The target is acylphosphatase, with the sequence: MIRTHVTVHGLVQAVGFRYYARAEAQRLGVSGWIRNRVDGAVEAEIEGDEAAVDAMLGWLDEGPPGANVTSISTTEVPPTGERGFHVTG

The binder is a nanobody (VHH) of 121 residues, which starts as: QVQLQESGGGLVQPGGSLRLSCAASGRLLGIRYMSWFRQAPGKEREFVATAKWYSDKTFYADSVQGRFTVSRDNAKNTVYLQMNSLKPEDTAVYYCAIALISSGYGEYDYWGQGTQVTVSS

Folding the sequences together gives this model.
């Protein structure tokens, strides 16, 4: 189990990013949360086994149709045992 | 410590084929794509091909389009380059490289030491 803090920059709000991300997290078995930041970025923490988190990072880097991801930042953080994937803002 | 090891280079006649492999060892998280570059003597290193790690998208330099095929095996952290219809102009040291999601687009974080491909009659 690993957990990663992620910030996604670009044209990433108002394109359904959080909705698509939750669907993908559920498909991959990834837990955590995702929110829109006031600066226009999308921020998340994702937790799961290494293969699941890695696949979710690849998805976040691409984004859903209509998104334009220009940069992504990642930092490994301690796992919390969170269950489910929540849209929190 | 991430290390990349290329293999499969060698001497081949024009029109021949070679298959290069590049295996990554060490802990890798967040691979964006793995790519092949080449450098001929006296020239700058040039892009050859890339495979996105979590999609089926591939990209090729115009000079190799239709002759080279890049593929990957995510379970082995390995990328391959199938080189067909080789020409003397393909003679170079071939390098593999990894781009991480956390890096800027067009930036590569890890490079192999290279494998020599020589196309000569």
């Amino acid at each position: 189990m690993i957990r990663t803090h992620v910030t996604v920059h670009g044209l990433v709000q108002a394109v359904g990013f959080r909705y698509y991300a939750r669907a993908e997290a559920q498909r991959l078995g990834v837990s955590g949360w995702i929110r829109n930041r006031v600066d226009g970025a999308v921020e998340a923490e994702i937790e799961g086994d290494e293969a699941a988190v890695d696949a979710m990072l690849g998805w976040l880097d691409e984004g859903p149709p209509g998104a334009n991801v220009t940069s992504i930042s990642t930092t490994e953080v301690p796992p919390t045992g969170e269950r489910g994937f929540h849209v929190t803002g | 410590q991430v290390q990349l090891q290329e293999s499969g280079g060698g001497l081949v006649q024009p029109g021949g084929s070679l298959r290069l492999s590049c295996a990554a060892s060490g802990r890798l998280l967040g691979i964006r794509y793995m790519s092949w570059f080449r450098q001929a003597p006296g020239k700058e290193r040039e892009f050859v091909a890339t495979a996105k790690w979590y999609s089926d998208k591939t990209f090729y330099a115009d000079s190799v389009q239709g002759r080279f095929t890049v593929s990957r095996d995510n379970a082995k952290n390995t990328v391959y380059l199938q080189m067909n219809s080789l020409k003397p102009e393909d003679t170079a040291v071939y390098y593999c490289a990894i781009a991480l999601i956390s890096s800027g687009y067009g930036e590569y974080d890890y490079w192999g030491q290279g494998t020599q491909v020589t196309v000569s009659s």

Residues are numbered sequentially along each chain, not by an antibody scheme. All structures and binding effects described here are predicted by computation, and none has been measured in the laboratory.

The site combines an acidic helix of the target, bearing E50, D54, D61 and E62, with neighbouring strands. Among these charges lie the target's hydrophobic I2, L57 and I72.

All three binding loops of the nanobody take part. In CDR1, R27 forms salt bridges with target E50 and E76, and R32 with target D61. Binder L29 rests against target I2, D54 and L57, and the backbone of binder G30 hydrogen-bonds to target D54. In CDR2, K52 and K57 pair with target E62, while Y54 lies on the helix. In CDR3, I101 contacts target L57, D61 and I72, and Y105 meets target T70. Each round alters the best design so far, called the parent sequence.

## Round 1: L29N/I101H

The double replacement L29N/I101H ranks worse than the parent sequence. Both original side chains lie against hydrophobic parts of the target, including L57, and both new ones are more polar. Lost nonpolar packing is a plausible cause, but the variant has no reliable pose, and the two effects cannot be separated.

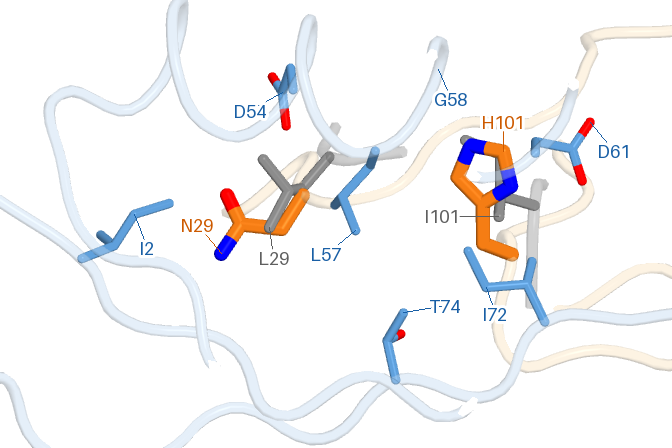
L29N/I101H near target I2, D54, L57, D61 and I72, with old side chains gray, new ones orange and target residues blue. Each close-up shows one of several predicted models, with close polar atoms joined by dashes; some don't hold up in repeat predictions, and the text doesn't count them.

## Round 2: I101F

I101F, in CDR3, comes out behind in the prediction. Phenylalanine keeps the position hydrophobic, yet the binder can no longer be placed with confidence. This suggests that shape matters where isoleucine meets target L57, D61 and I72.

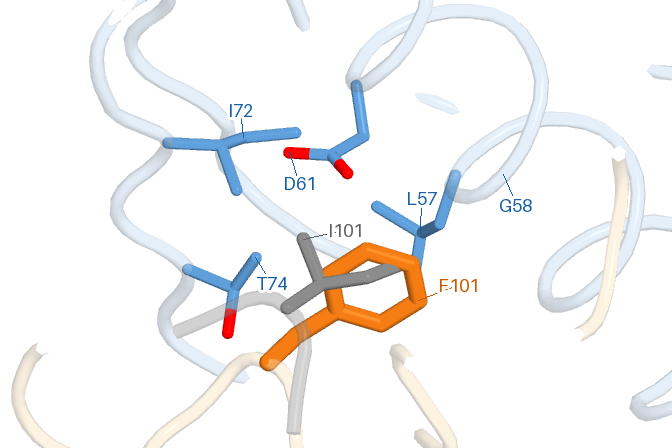
I101F beside target L57, G58, D61, I72 and T74.

## Round 3: R32Y/Y105Q

With R32Y/Y105Q, the design ranks worse. The first replacement removes the charge that pairs with target D61, and the second removes the ring lying on target T70. No dependable pose emerges, and either loss could be responsible.

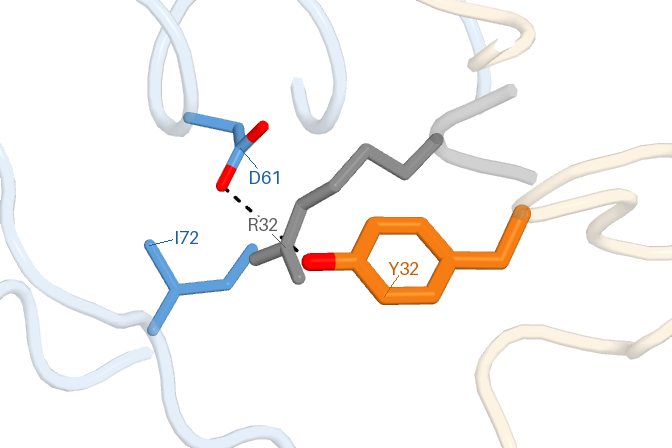
R32Y with target D61 and I72.

## Round 4: R27D/I31V

The CDR1 pair R27D/I31V falls behind the parent sequence. Aspartate puts a negative charge where arginine bridges target E50 and E76, so repulsion is a reasonable inference, although the pose is unresolved. Binder I31 only grazes target D54, but its replacement may also contribute.

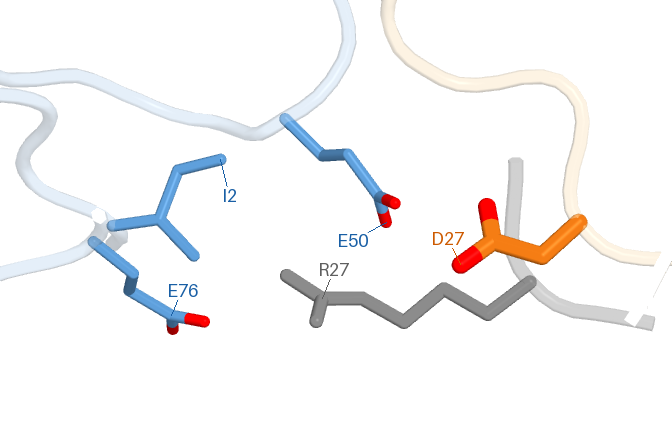
R27D near target I2, E50 and E76.

## Round 5: I101Y

On its own, I101Y ranks worse. Tyrosine brings a large ring and a hydroxyl to the spot where isoleucine fits against target L57, D61 and I72. As with phenylalanine, no trustworthy complex is predicted, which is consistent with a preference for a compact aliphatic side chain.

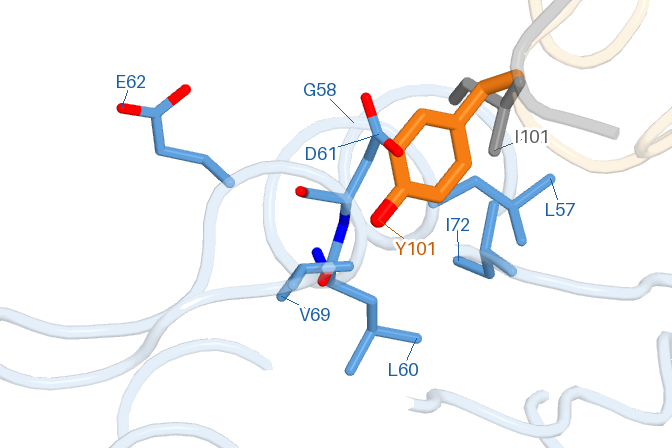
I101Y laid onto the parent sequence's pose, near target L57, D61 and I72.

## Round 6: Y54S/I101N

The prediction puts Y54S/I101N behind. Serine is probably too short to reproduce the tyrosine's contacts with target D54, A55 and G58, and asparagine offers an amide to the nonpolar target L57 and I72. Without a reliable pose, both explanations remain tentative.

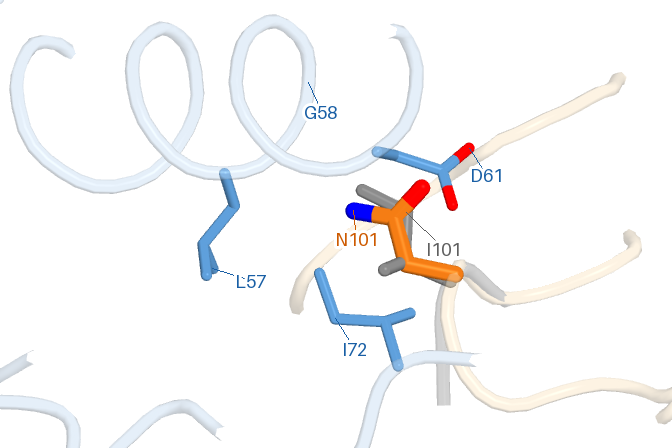
I101N superimposed on the parent sequence's pose, with target L57, G58, D61 and I72.

## Round 7: R32Y/Y54E

R32Y/Y54E ranks worse, leaving the starting design as the parent sequence. The pair gives up the salt bridge to target D61 and introduces a carboxylate near target D54. Both changes would be expected to suit an acidic helix poorly, though the variant's placement is too uncertain to show this.

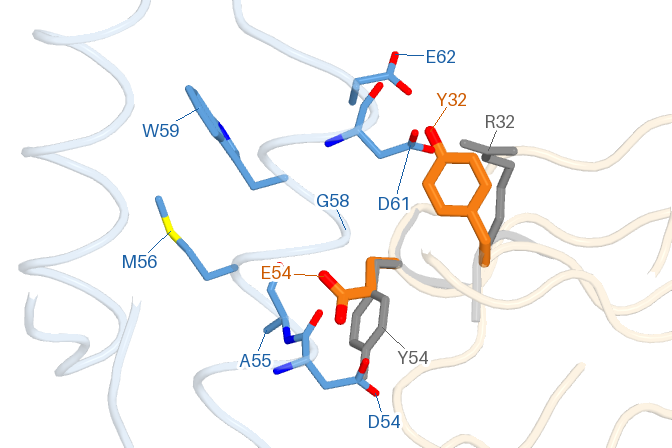
R32Y/Y54E laid onto the parent sequence's pose, beside target D54, A55, G58, D61 and E62.

## Round 8: Y54H

The single CDR2 replacement Y54H ranks far better and enters the parent sequence. Histidine keeps the hydrogen bond to target D54 and the packing against target D54 and G58, giving up only the contact with target A55.

The contacts alone do not explain so large a gain. The smaller ring may sit more comfortably against the helix, where glycine leaves the backbone exposed, while still offering a hydrogen-bond donor to the aspartate.

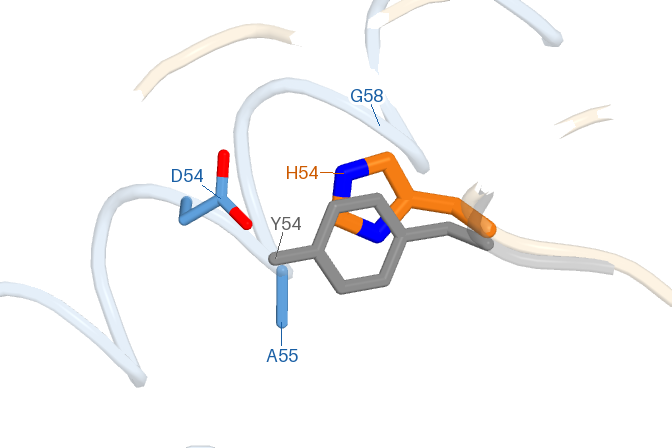
Y54H against target D54, A55 and G58.

## Round 9: K57R/I101L

K57R/I101L comes out far behind the new parent sequence. Arginine preserves the salt bridge to target E62, whereas leucine retains target L57 and D61 but loses I72. Leucine branches one carbon farther from the backbone than isoleucine, which may spoil the fit, although a cost from arginine cannot be excluded.

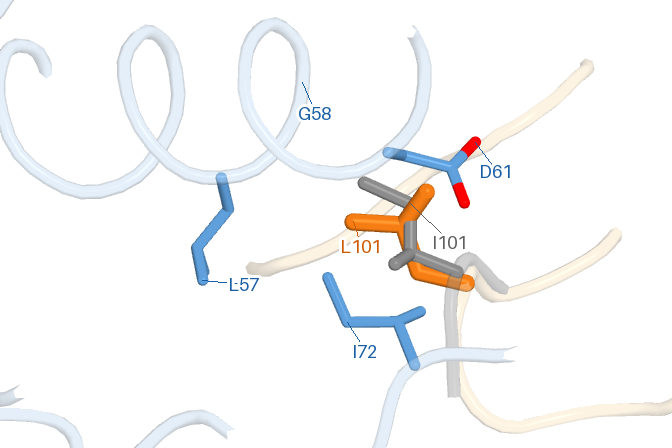
I101L with target L57, G58, D61 and I72.

## Round 10: I101F

Made with binder H54 in place, I101F ranks far worse. The ring keeps isoleucine's partners and adds target G58. Elsewhere, binder L29 trades target L57 for E50, binder K57 gains packing against target E62, and binder Y105 leaves target T70. The bulkier residue appears to shift the interface, so an extra local contact need not mean a better overall fit.

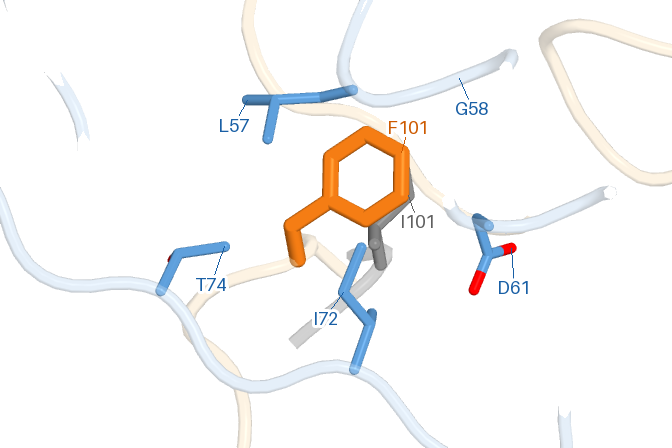
I101F among target L57, G58, D61, I72 and T74.

## Round 11: I101L/S102T

The adjacent CDR3 replacements I101L/S102T rank worse. Leucine again fails to reach target I72, and binder Y105 loses its contact with target T70. Threonine, like the serine before it, only brushes the target strand around I72 and T74. Suspicion falls on leucine, though it has not been tested alone.

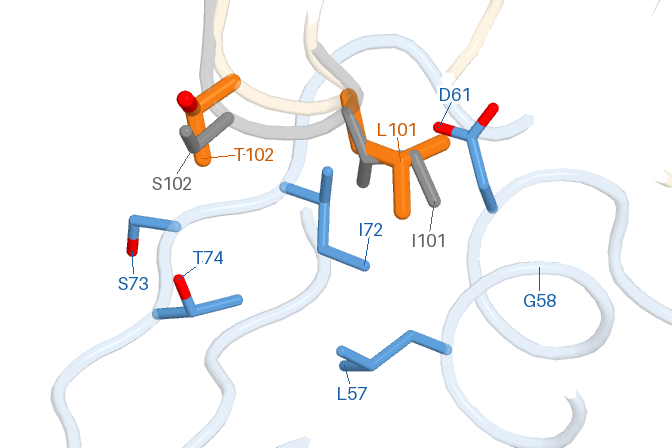
I101L/S102T near target L57, D61, I72, S73 and T74.

## Round 12: H54Y/Y105P

H54Y/Y105P falls far behind in the prediction. Tyrosine regains target A55, while proline makes no lasting contact in place of the ring on target T70. Reversing round 8 could account for much of the drop, and proline may add to it by constraining the CDR3 backbone.

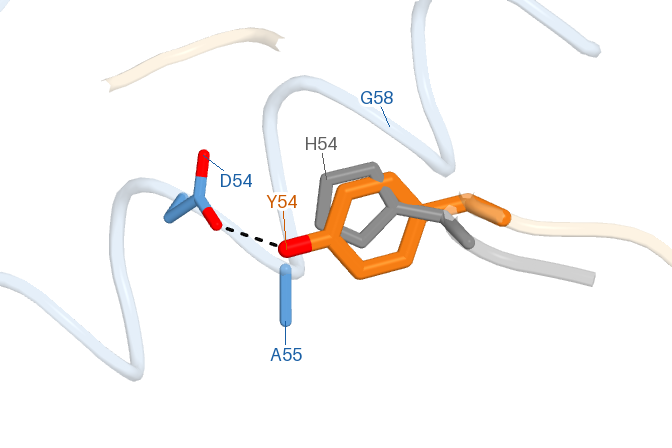
H54Y beside target D54, A55 and G58.

## Round 13: K52H/H54K

Exchanging two CDR2 residues, K52H/H54K, gives a design that ranks far worse. In the parent sequence, lysine reaches target E62 and histidine lies against target D54 and G58. The variant has the same composition but no convincing pose, suggesting that the placement of these groups matters even on a broadly acidic surface.

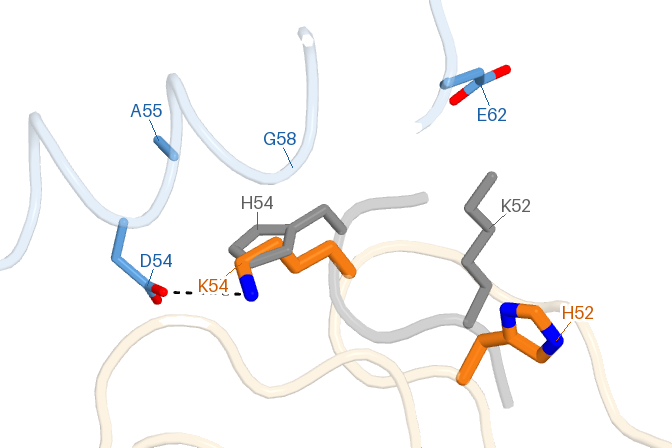
K52H/H54K with target D54, A55, G58 and E62.

## Round 14: L28N/G30S

L28N/G30S comes out far behind. Binder L28 hardly meets the target, but the backbone of binder G30 hydrogen-bonds to target D54. Glycine may permit a CDR1 conformation that serine disfavors, or leucine may support the loop. The predicted pose is too uncertain to distinguish these possibilities.

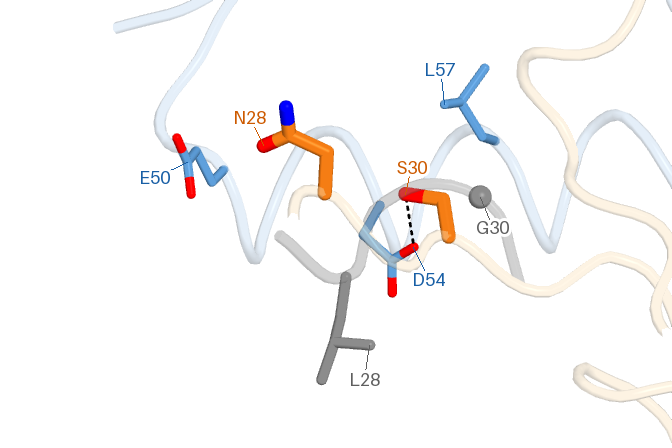
L28N/G30S near target E50, D54 and L57.

## Round 15: Y105R

Y105R ranks about level with the parent sequence and is not carried forward. Packing against target T70 gives way to a hydrogen bond with the backbone of target V69, in a loop. One interaction seems to compensate for the other, so this position does not appear to require an aromatic ring.

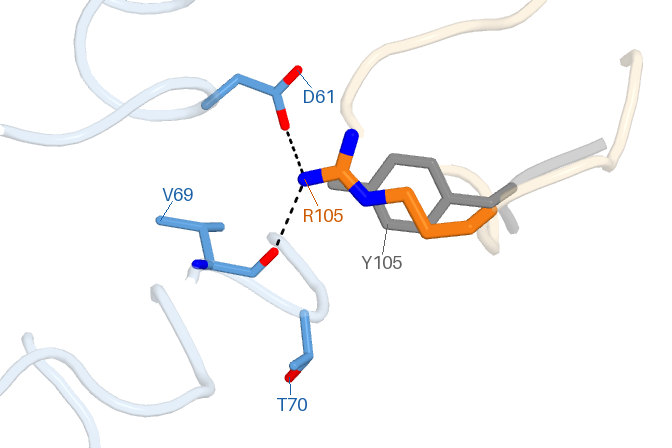
Y105R beside target D61, V69 and T70.

## Round 16: K57Y/I101V

The combination K57Y/I101V ranks worse. Tyrosine forfeits the salt bridge to target E62 without finding a stable partner, and the shorter valine keeps target D61 and I72 but loses L57. Binder H54 picks up target A55, while binder Y105 leaves target T70. Either replacement could explain the decline.

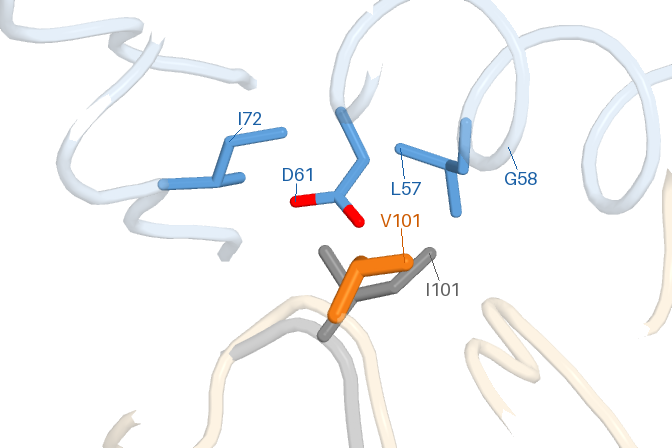
I101V with target L57, G58, D61 and I72.

## Round 17: R27S/Y105L

The prediction places R27S/Y105L far behind. Serine only skims target E50, where arginine bridges both E50 and E76, and leucine does not hold the contact with target T70. Since binder position 105 tolerates one quite different residue, the lost salt bridges are the likelier cause, but this pair does not isolate them.

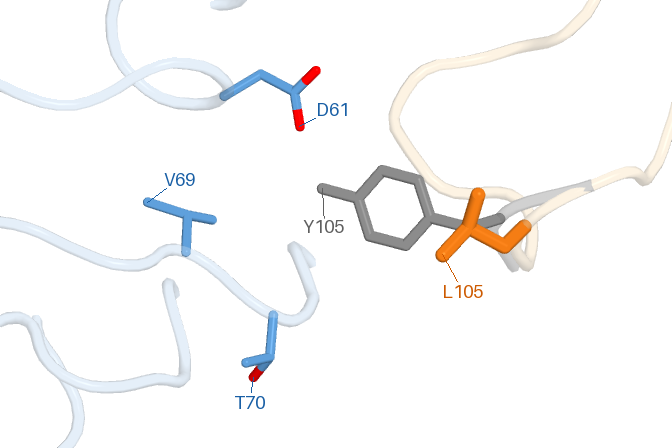
Y105L near target D61, V69 and T70.

## Round 18: L28I/L29F

L28I/L29F ranks better, and both replacements join the parent sequence. Binder residue 28 remains marginal, just touching target D54. Phenylalanine at 29 keeps leucine's contacts with target I2, D54 and L57 and extends to E50 and V53. The ring probably fills the space between helix and strand more completely, although the gain belongs to the pair.

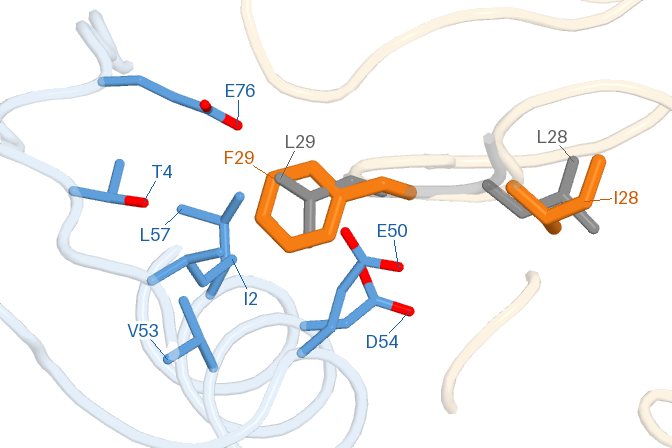
L28I/L29F among target I2, E50, V53, D54 and L57.

## Round 19: I101F

In this updated background, I101F comes out behind and is not kept. The ring again adds target G58, while binder R32 gains packing and binder K52 a salt bridge, both with target D61. These added contacts do not explain the result, but phenylalanine has now ranked below isoleucine in three backgrounds, which points to a mismatch of shape.

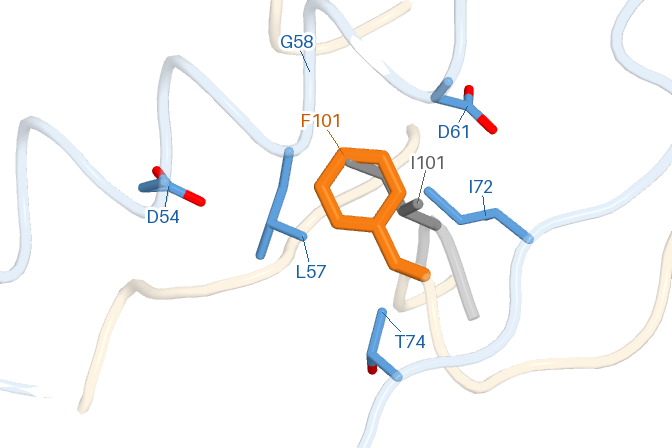
I101F beside target L57, G58, D61 and I72.

## The resulting design

The best design carries L28I/L29F/Y54H and ranks far better than the start, with moderate confidence in its predicted interface.

Its sequence is: QVQLQESGGGLVQPGGSLRLSCAASGRIFGIRYMSWFRQAPGKEREFVATAKWHSDKTFYADSVQGRFTVSRDNAKNTVYLQMNSLKPEDTAVYYCAIALISSGYGEYDYWGQGTQVTVSS

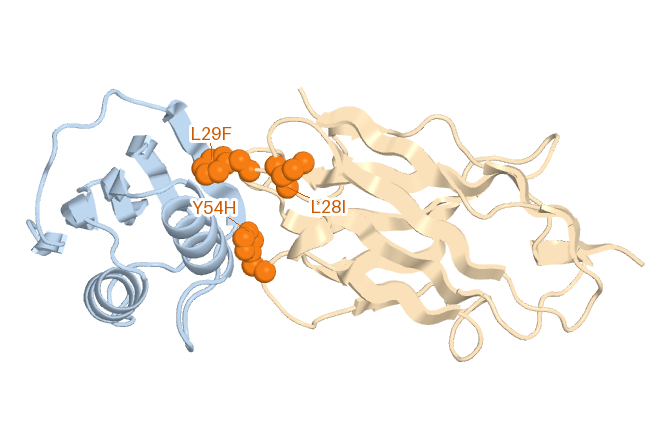
The final complex, with the target pale blue, the binder pale orange and the side chains of L28I/L29F/Y54H as orange spheres.

The predictions favor a binder that meets this target's acidic residues with well-placed positive charges: R27 for target E50 and E76, R32 for target D61, and K52 and K57 for target E62. Every variant lacking one of these ranks worse, although each also carries a second replacement.

Three binder positions supply most of the packing. At 54, histidine is favored over tyrosine against target D54 and G58. This is the clearest single gain, even though its hydrogen bond is not seen in the final model. At 29, phenylalanine, introduced together with I28, covers the patch around target I2, V53 and L57. At 101, isoleucine spans target L57 and I72, whereas leucine and valine each miss one of them.

Around this core, binder G30 is worth retaining for its backbone hydrogen bond to target D54. Binder position 105 accepts arginine as well as tyrosine, which in the final model lies on target T70 and hydrogen-bonds to target D61.

The predictions argue most directly against aromatic rings at binder position 101. On the weaker evidence of paired replacements, they also disfavor polar residues at 29 or 101, acidic residues facing the target's carboxylates, and any change that gives up a salt bridge.